Researcher: The target is an HPt domain-containing protein, possibly a single domain of it: MQHRPTPSEPLWAAACGEHLDPEVIASLVDLGGEDEPDLIVELIDLFFEDADVRILDLENAFKAHDWDQVVRVAHTLKGASGTIGAIRLSEACKAVEMEARDGGLTSESLDRAIESHLSAQFSLVCLRAQLTGLDGGHQQRTA

The starting nanobody, numbered sequentially along its chain, is: DVQLVESGGGLVQPGGSLRLSCAASESILSYFLMAWYRQGPGEQRELVAVITNSGITEYADSVKGRFTISRDNAKNMVYLLMSNLRPEDTAVYYCNRPYQRPWGQGTQVTVSS

Here is the predicted structure of the unmutated complex.
């Protein structure tokens, strides 16, 4: 669901919602600066490159009762989600990782991690669209 | 591998309606976000609409209130219902998982005044 920013907020802030940490996103935007305005877009694209594979890997490992693989995939997702500021996803991946190690992983906990992944993807799609629209707006301004 | 095929485009008068369809080759579509993009003459490809596996949607401002994205996971289908079409909606429309490659052939929508 798209949040409409107030006049005092950056236009992209509404896309973060409850799934992306706006301070992490702001840091990534600032890191690129004027010289690398595409940095955050590149990071978002990298996140998407493996998104489907990681969801399928997690599902397949769970169905096969391959708990070592569940731990490995969840651990990787936890790290990647932290890097892009996907806080709810990071928390869900941490829970899956811990439960898989302890032998108590349920399909409900797995489904929460998958849903969190899709919610983060949704927020990142919206964020990317806002960021590239701002780039397109800059092109219009130079006309 | 998930293959996606767009269809349902055509020539339509301003104010008209079309429904675009996107057929997936595999039953795992329910695990993916799906999106419609479009590319007008001489323009970059732009996001039009996105839908989550559970049916939550978002739209580009230019199409809000006129276009509706939907999905039928049992049939492995994604749809874009376009209403009150305008000449500026003329484009090739693409269905895909967000920002994934490769892109399909797309389906041409032409709105002539």

Modeller: The structures and outcomes here are a structural model's predictions, plausible but unverified by measurement.

Researcher: The first candidate changes I to W at position 28, L to M at 33 and R to N at 97. The binder's I28 rests on target L56, L33 on target L118, Q121 and F122, and R97 forms a salt bridge with target D52. Is predicted binding gained or reduced?

Modeller: Greatly reduced, with no reliable pose. Neutral asparagine cannot keep the salt bridge, which may matter, but any of these mutations could be responsible.

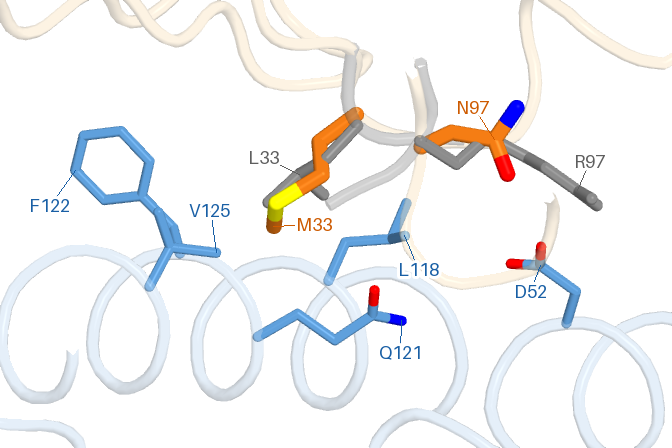
L to M at 33 and R to N at 97, overlaid on the earlier pose near target D52, L118 and F122, with old side chains gray, new ones orange and target residues blue. The close-ups each come from a single predicted structure, whose polar contacts are dashed; a bond that most other predictions lack is treated as absent in the text.

Researcher: Next is F to Y at position 32 in CDR1, where the phenylalanine lies against target D52. Is this predicted to bind more tightly than the incumbent, still our starting design?

Modeller: No, modelled binding is weaker. Y32 still touches D52, but the pose moves, and binder I28 and R97 lose their packing against target L56 and D52, respectively. The added hydroxyl may be hard to accommodate.

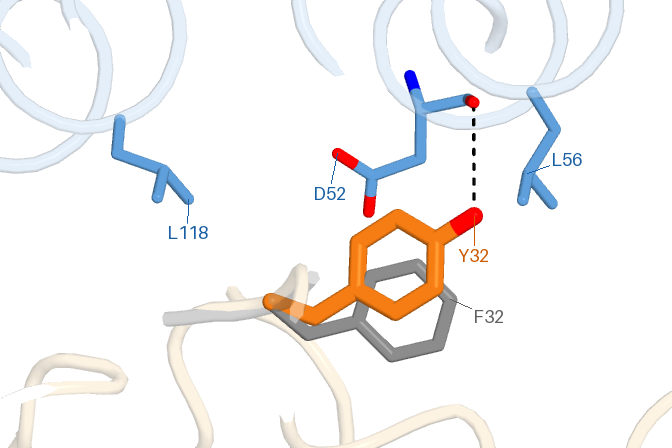
F to Y at 32, with target D52, L56 and L118.

Researcher: Take E to L at position 58, R to N at 97 and Y to E at 99. Binder E58 contacts target F122 and C126, R97 pairs with D52, and Y99 lies against F48 and R128. How should this rank in predicted binding?

Modeller: Far below the incumbent, and no pose is trustworthy. Removing a positive charge and an aromatic ring probably suits this acidic, partly hydrophobic surface poorly, though the effects cannot be separated.

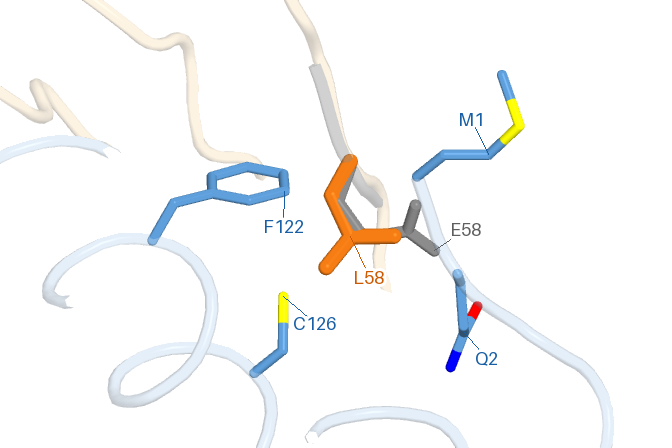
E to L at 58, overlaid on the earlier pose near target F122 and C126.

Researcher: Now I to E at position 56 in CDR2, with Q to K at 100 and R to N at 101 in CDR3. Binder I56 touches target F122, Q100 hydrogen-bonds to the backbone of target F48, and R101 has no stable contact. Would that be a gain or a loss?

Modeller: A predicted gain, making this the incumbent. K100 hydrogen-bonds to the backbone of target E49 and adds a salt bridge to D52. E56 only grazes F122, N101 has no lasting partner, and binder Y31 picks up target L56. Another positive charge beside the acidic residues is a plausible explanation, but the lysine is not tested alone.

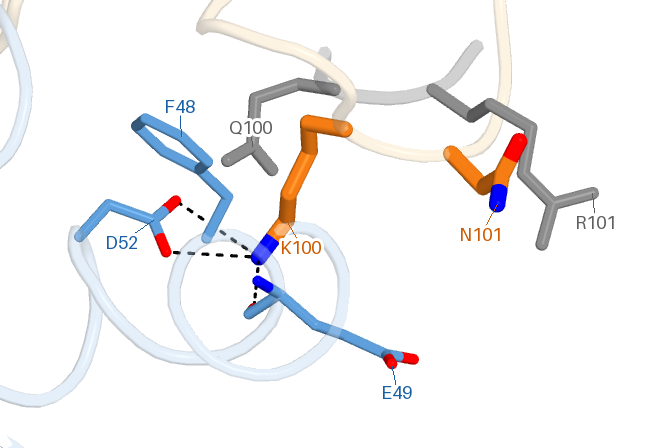
Q to K at 100 and R to N at 101, with target F48, E49 and D52.

Researcher: In CDR1, consider Y to L at position 31 and L to V at 33. Y31 now lies against target I55, L56 and E59, and L33 against L118, Q121 and F122. Is this a stronger binder?

Modeller: Yes, it is predicted to be stronger and becomes the incumbent. L31 keeps only I55, while V33 keeps L118 and Q121. The pose adjusts, and binder E56 settles against target F122. Smaller hydrophobic side chains may let the loop sit better on the helices, though neither mutation can be credited separately.

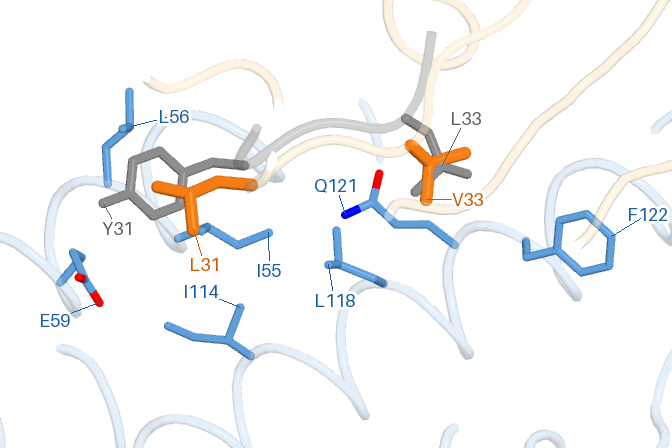
Y to L at 31 and L to V at 33, with target I55, L118, Q121 and F122.

Researcher: What about Y to H at position 99 and N to S at 101? Binder Y99 contacts target F48 and R128, while N101 has no regular partner. Would binding be weaker or stronger?

Modeller: Probably neither; the predictions are roughly equal, so the incumbent stays. In a shifted pose, H99 retains both contacts and hydrogen-bonds to R128, while S101 stays unengaged. Another flat ring seems able to fill this place, and the extra bond brings no evident net benefit.

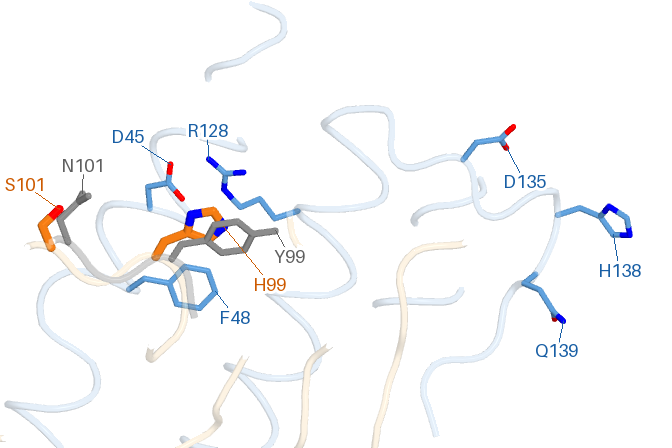
Y to H at 99 and N to S at 101, with target F48 and R128.

Researcher: F to Y at position 32 comes up on this newer background, where F32 touches target D52 and L56. Is predicted binding gained or reduced?

Modeller: Sharply reduced, without a dependable pose. Tyrosine alone has now fared worse on both backgrounds, suggesting that this spot prefers a ring without a polar tip.

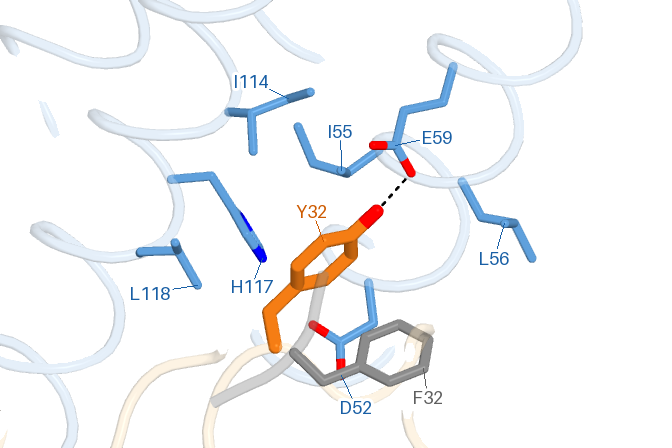
F to Y at 32, with target D52, I55 and L56.

Researcher: In CDR2, take E to Y at position 56 and T to R at 57. E56 rests on target F122, which T57 just brushes. Does this bind more tightly than the incumbent?

Modeller: No, predicted binding is much weaker, and the placement is uncertain. Two bulkier neighbours might crowd F122, but there are no reliable contacts to confirm that.

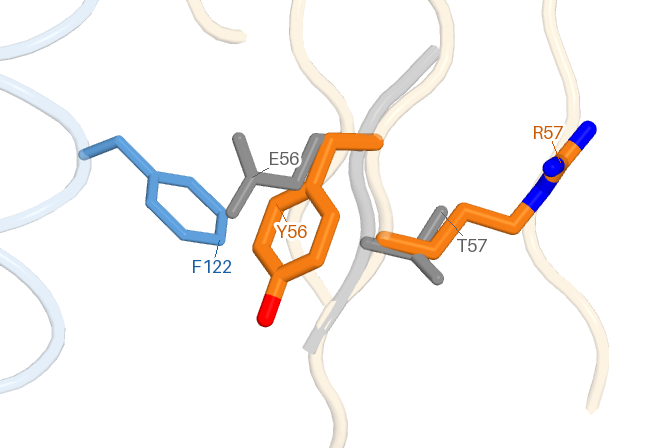
E to Y at 56 and T to R at 57, overlaid on the earlier pose near target F122.

Researcher: Next is L to Y at position 29, a CDR1 residue with no consistent target contact. How should it rank?

Modeller: Far below the incumbent in predicted binding, with no convincing pose. Lost contacts cannot explain this. Perhaps the leucine supports the loop's shape in a way tyrosine cannot.

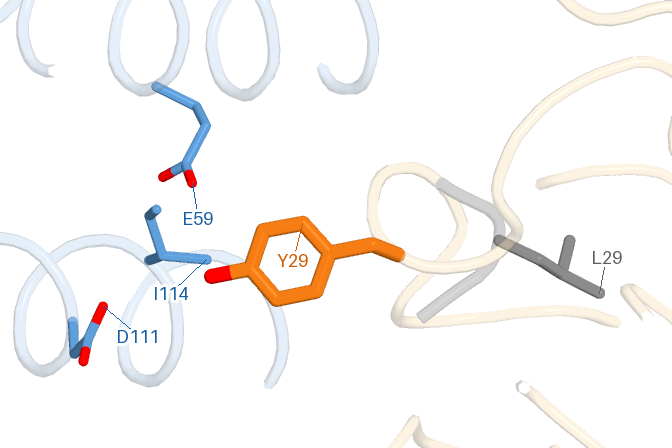
L to Y at 29, overlaid on the earlier pose with target E59, D111 and I114.

Researcher: Consider L to T at position 31 and F to M at 32. Binder L31 contacts target I55, and F32 contacts D52 and L56. A gain or a loss?

Modeller: A large predicted loss. The binder moves, and both new residues merely skim target L118. Binder I28 also loses its packing on target L56, and R97 its packing on D52. A small polar residue and a flexible chain probably replace the leucine and rigid ring poorly.

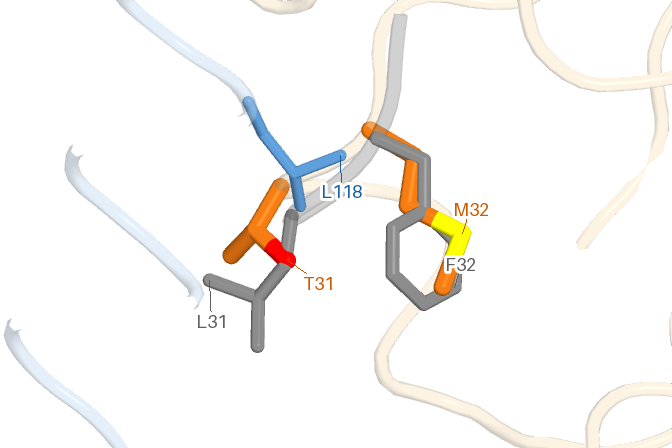
L to T at 31 and F to M at 32 near target L118, with the old binder overlaid on the new pose.

Researcher: Now T to I at position 57 alone, where the binder's threonine only grazes target F122. Is this a stronger binder?

Modeller: Yes, stronger by prediction, and it is the new incumbent. The pose shifts, yet I57 also hardly touches F122, so its contacts don't explain the gain. Isoleucine keeps threonine's branching without the hydroxyl and might subtly reposition CDR2.

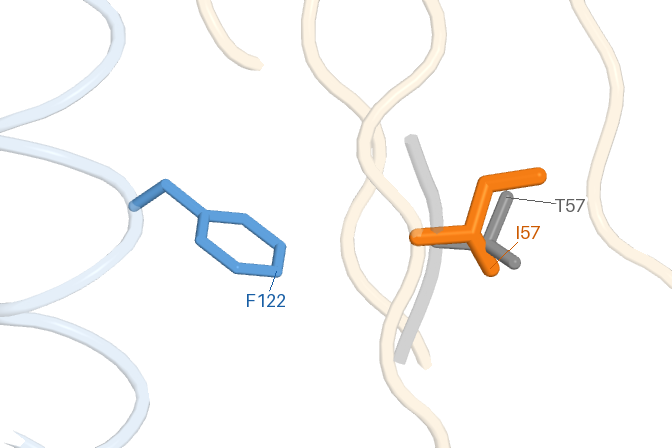
T to I at 57, with target F122.

Researcher: With I57 in place, take L to Y at position 29 again. L29 still has no stable target contact. Would binding be weaker or stronger?

Modeller: Much weaker, the prediction says, and again no pose is credible. That fits an indirect, structural role for the leucine.

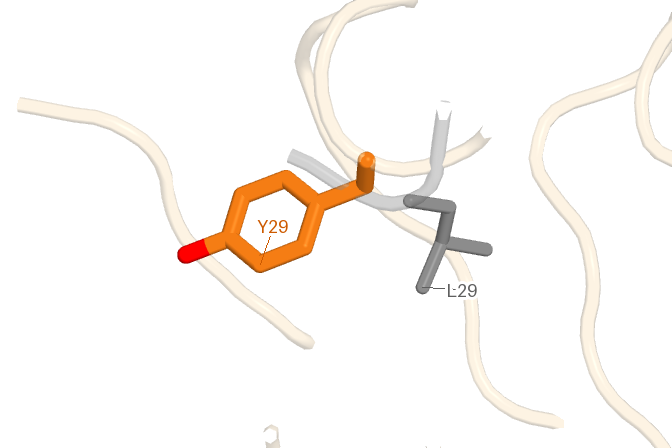
L to Y at 29, with no target residue close enough to draw.

Researcher: Combine L to Y at position 29, F to Y at 32 and T to D at 52. Binder L29 lacks a steady partner, F32 touches target D52 and L56, and binder T52 touches target F122. Is predicted binding gained or reduced?

Modeller: Heavily reduced. In an altered pose, Y32 contacts target D52, I55, E59 and H117 and hydrogen-bonds to E59. Y29 brushes L56, and the new aspartate brushes I114 and L118. Binder K100 loses its salt bridge, so the new contacts seem to come at the expense of a better arrangement.

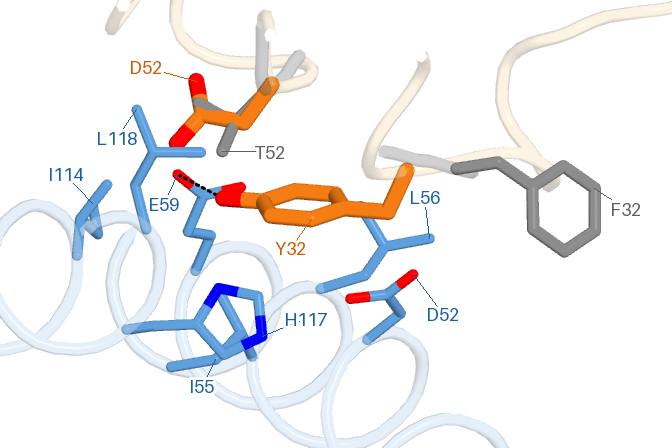
F to Y at 32 and T to D at 52 near target D52, E59, H117 and L118, with the old binder overlaid on the new pose.

Researcher: Take L to Y at position 29, F to Y at 32 and G to D at 55. Of these binder residues, only F32 has steady contacts, with target D52 and L56. Does this bind more tightly than the incumbent?

Modeller: No, computed binding is far weaker. The binder shifts, none of the new residues holds a contact, and both R97 and K100 lose their salt bridges to target D52. The tyrosines, each unfavorable alone, could account for this without the aspartate.

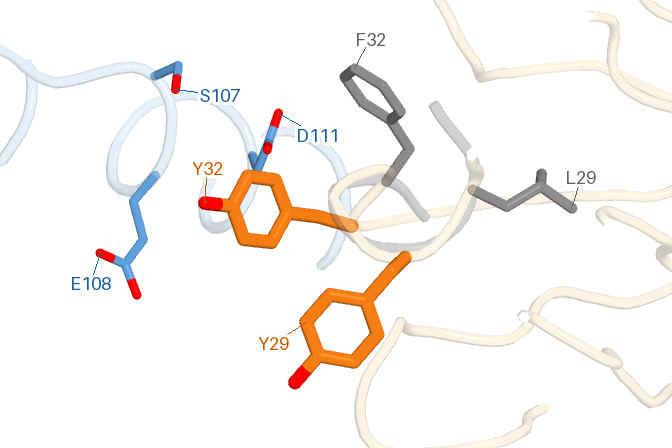
F to Y at 32 and L to Y at 29 near target S107, E108 and D111, with the old binder overlaid on the new pose.

Researcher: And L to Y at position 29, S to Q at 30 and F to Y at 32? Binder L29 and S30 have no lasting contacts, while F32 rests on target D52 and L56. How should this rank?

Modeller: Far below the incumbent in predicted binding, with no reliable placement. The glutamine evidently does not rescue the tyrosines, and its own effect is unknown.

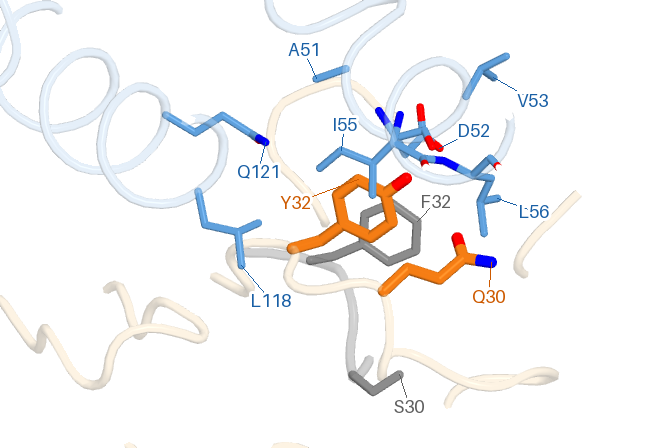
F to Y at 32 and S to Q at 30, overlaid on the earlier pose near target D52, I55 and L56.

Researcher: Which design is best overall?

Modeller: The incumbent, carrying Y to L at position 31, L to V at 33, I to E at 56, T to I at 57, Q to K at 100 and R to N at 101. Its predicted binding is far better than the start's, with moderate confidence in the interface. Its sequence is: DVQLVESGGGLVQPGGSLRLSCAASESILSLFVMAWYRQGPGEQRELVAVITNSGEIEYADSVKGRFTISRDNAKNMVYLLMSNLRPEDTAVYYCNRPYKNPWGQGTQVTVSS

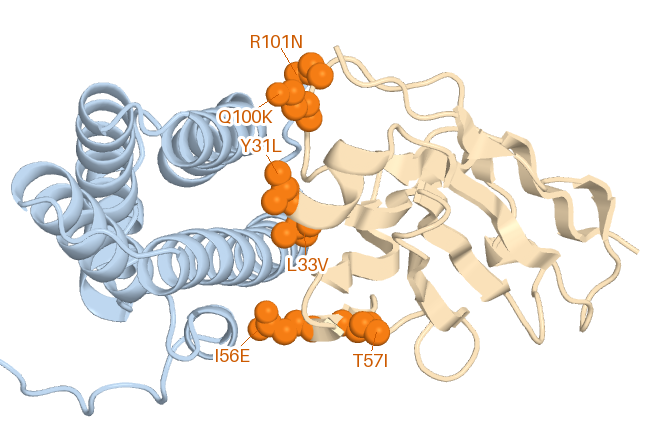
The final complex, with the target pale blue, the binder pale orange and side chains differing from the start as orange spheres.

Researcher: What does this target want from a binder?

Modeller: The predictions favor positive side chains at binder positions 97 and 100, both pairing with target D52. Between them, P98 meets target F48 and V125, and a ring at 99, tyrosine or histidine, meets F48 and R128.

In CDR1 they favor phenylalanine at 32 against target D52 and L56, flanked by modest hydrophobic residues: L31 on I55, and V33 on L118 and Q121. Binder V50, T52, E56 and E58 surround target F122, with E56 also hydrogen-bonding to S119, while framework L47 covers target V125. Isoleucine is preferred to threonine at 57 despite little direct contact.

The clearest things to avoid are tyrosines at 29 and 32. Replacing R97 or putting bulky residues at both 56 and 57 also looks unfavorable, though that evidence comes only from combined mutations.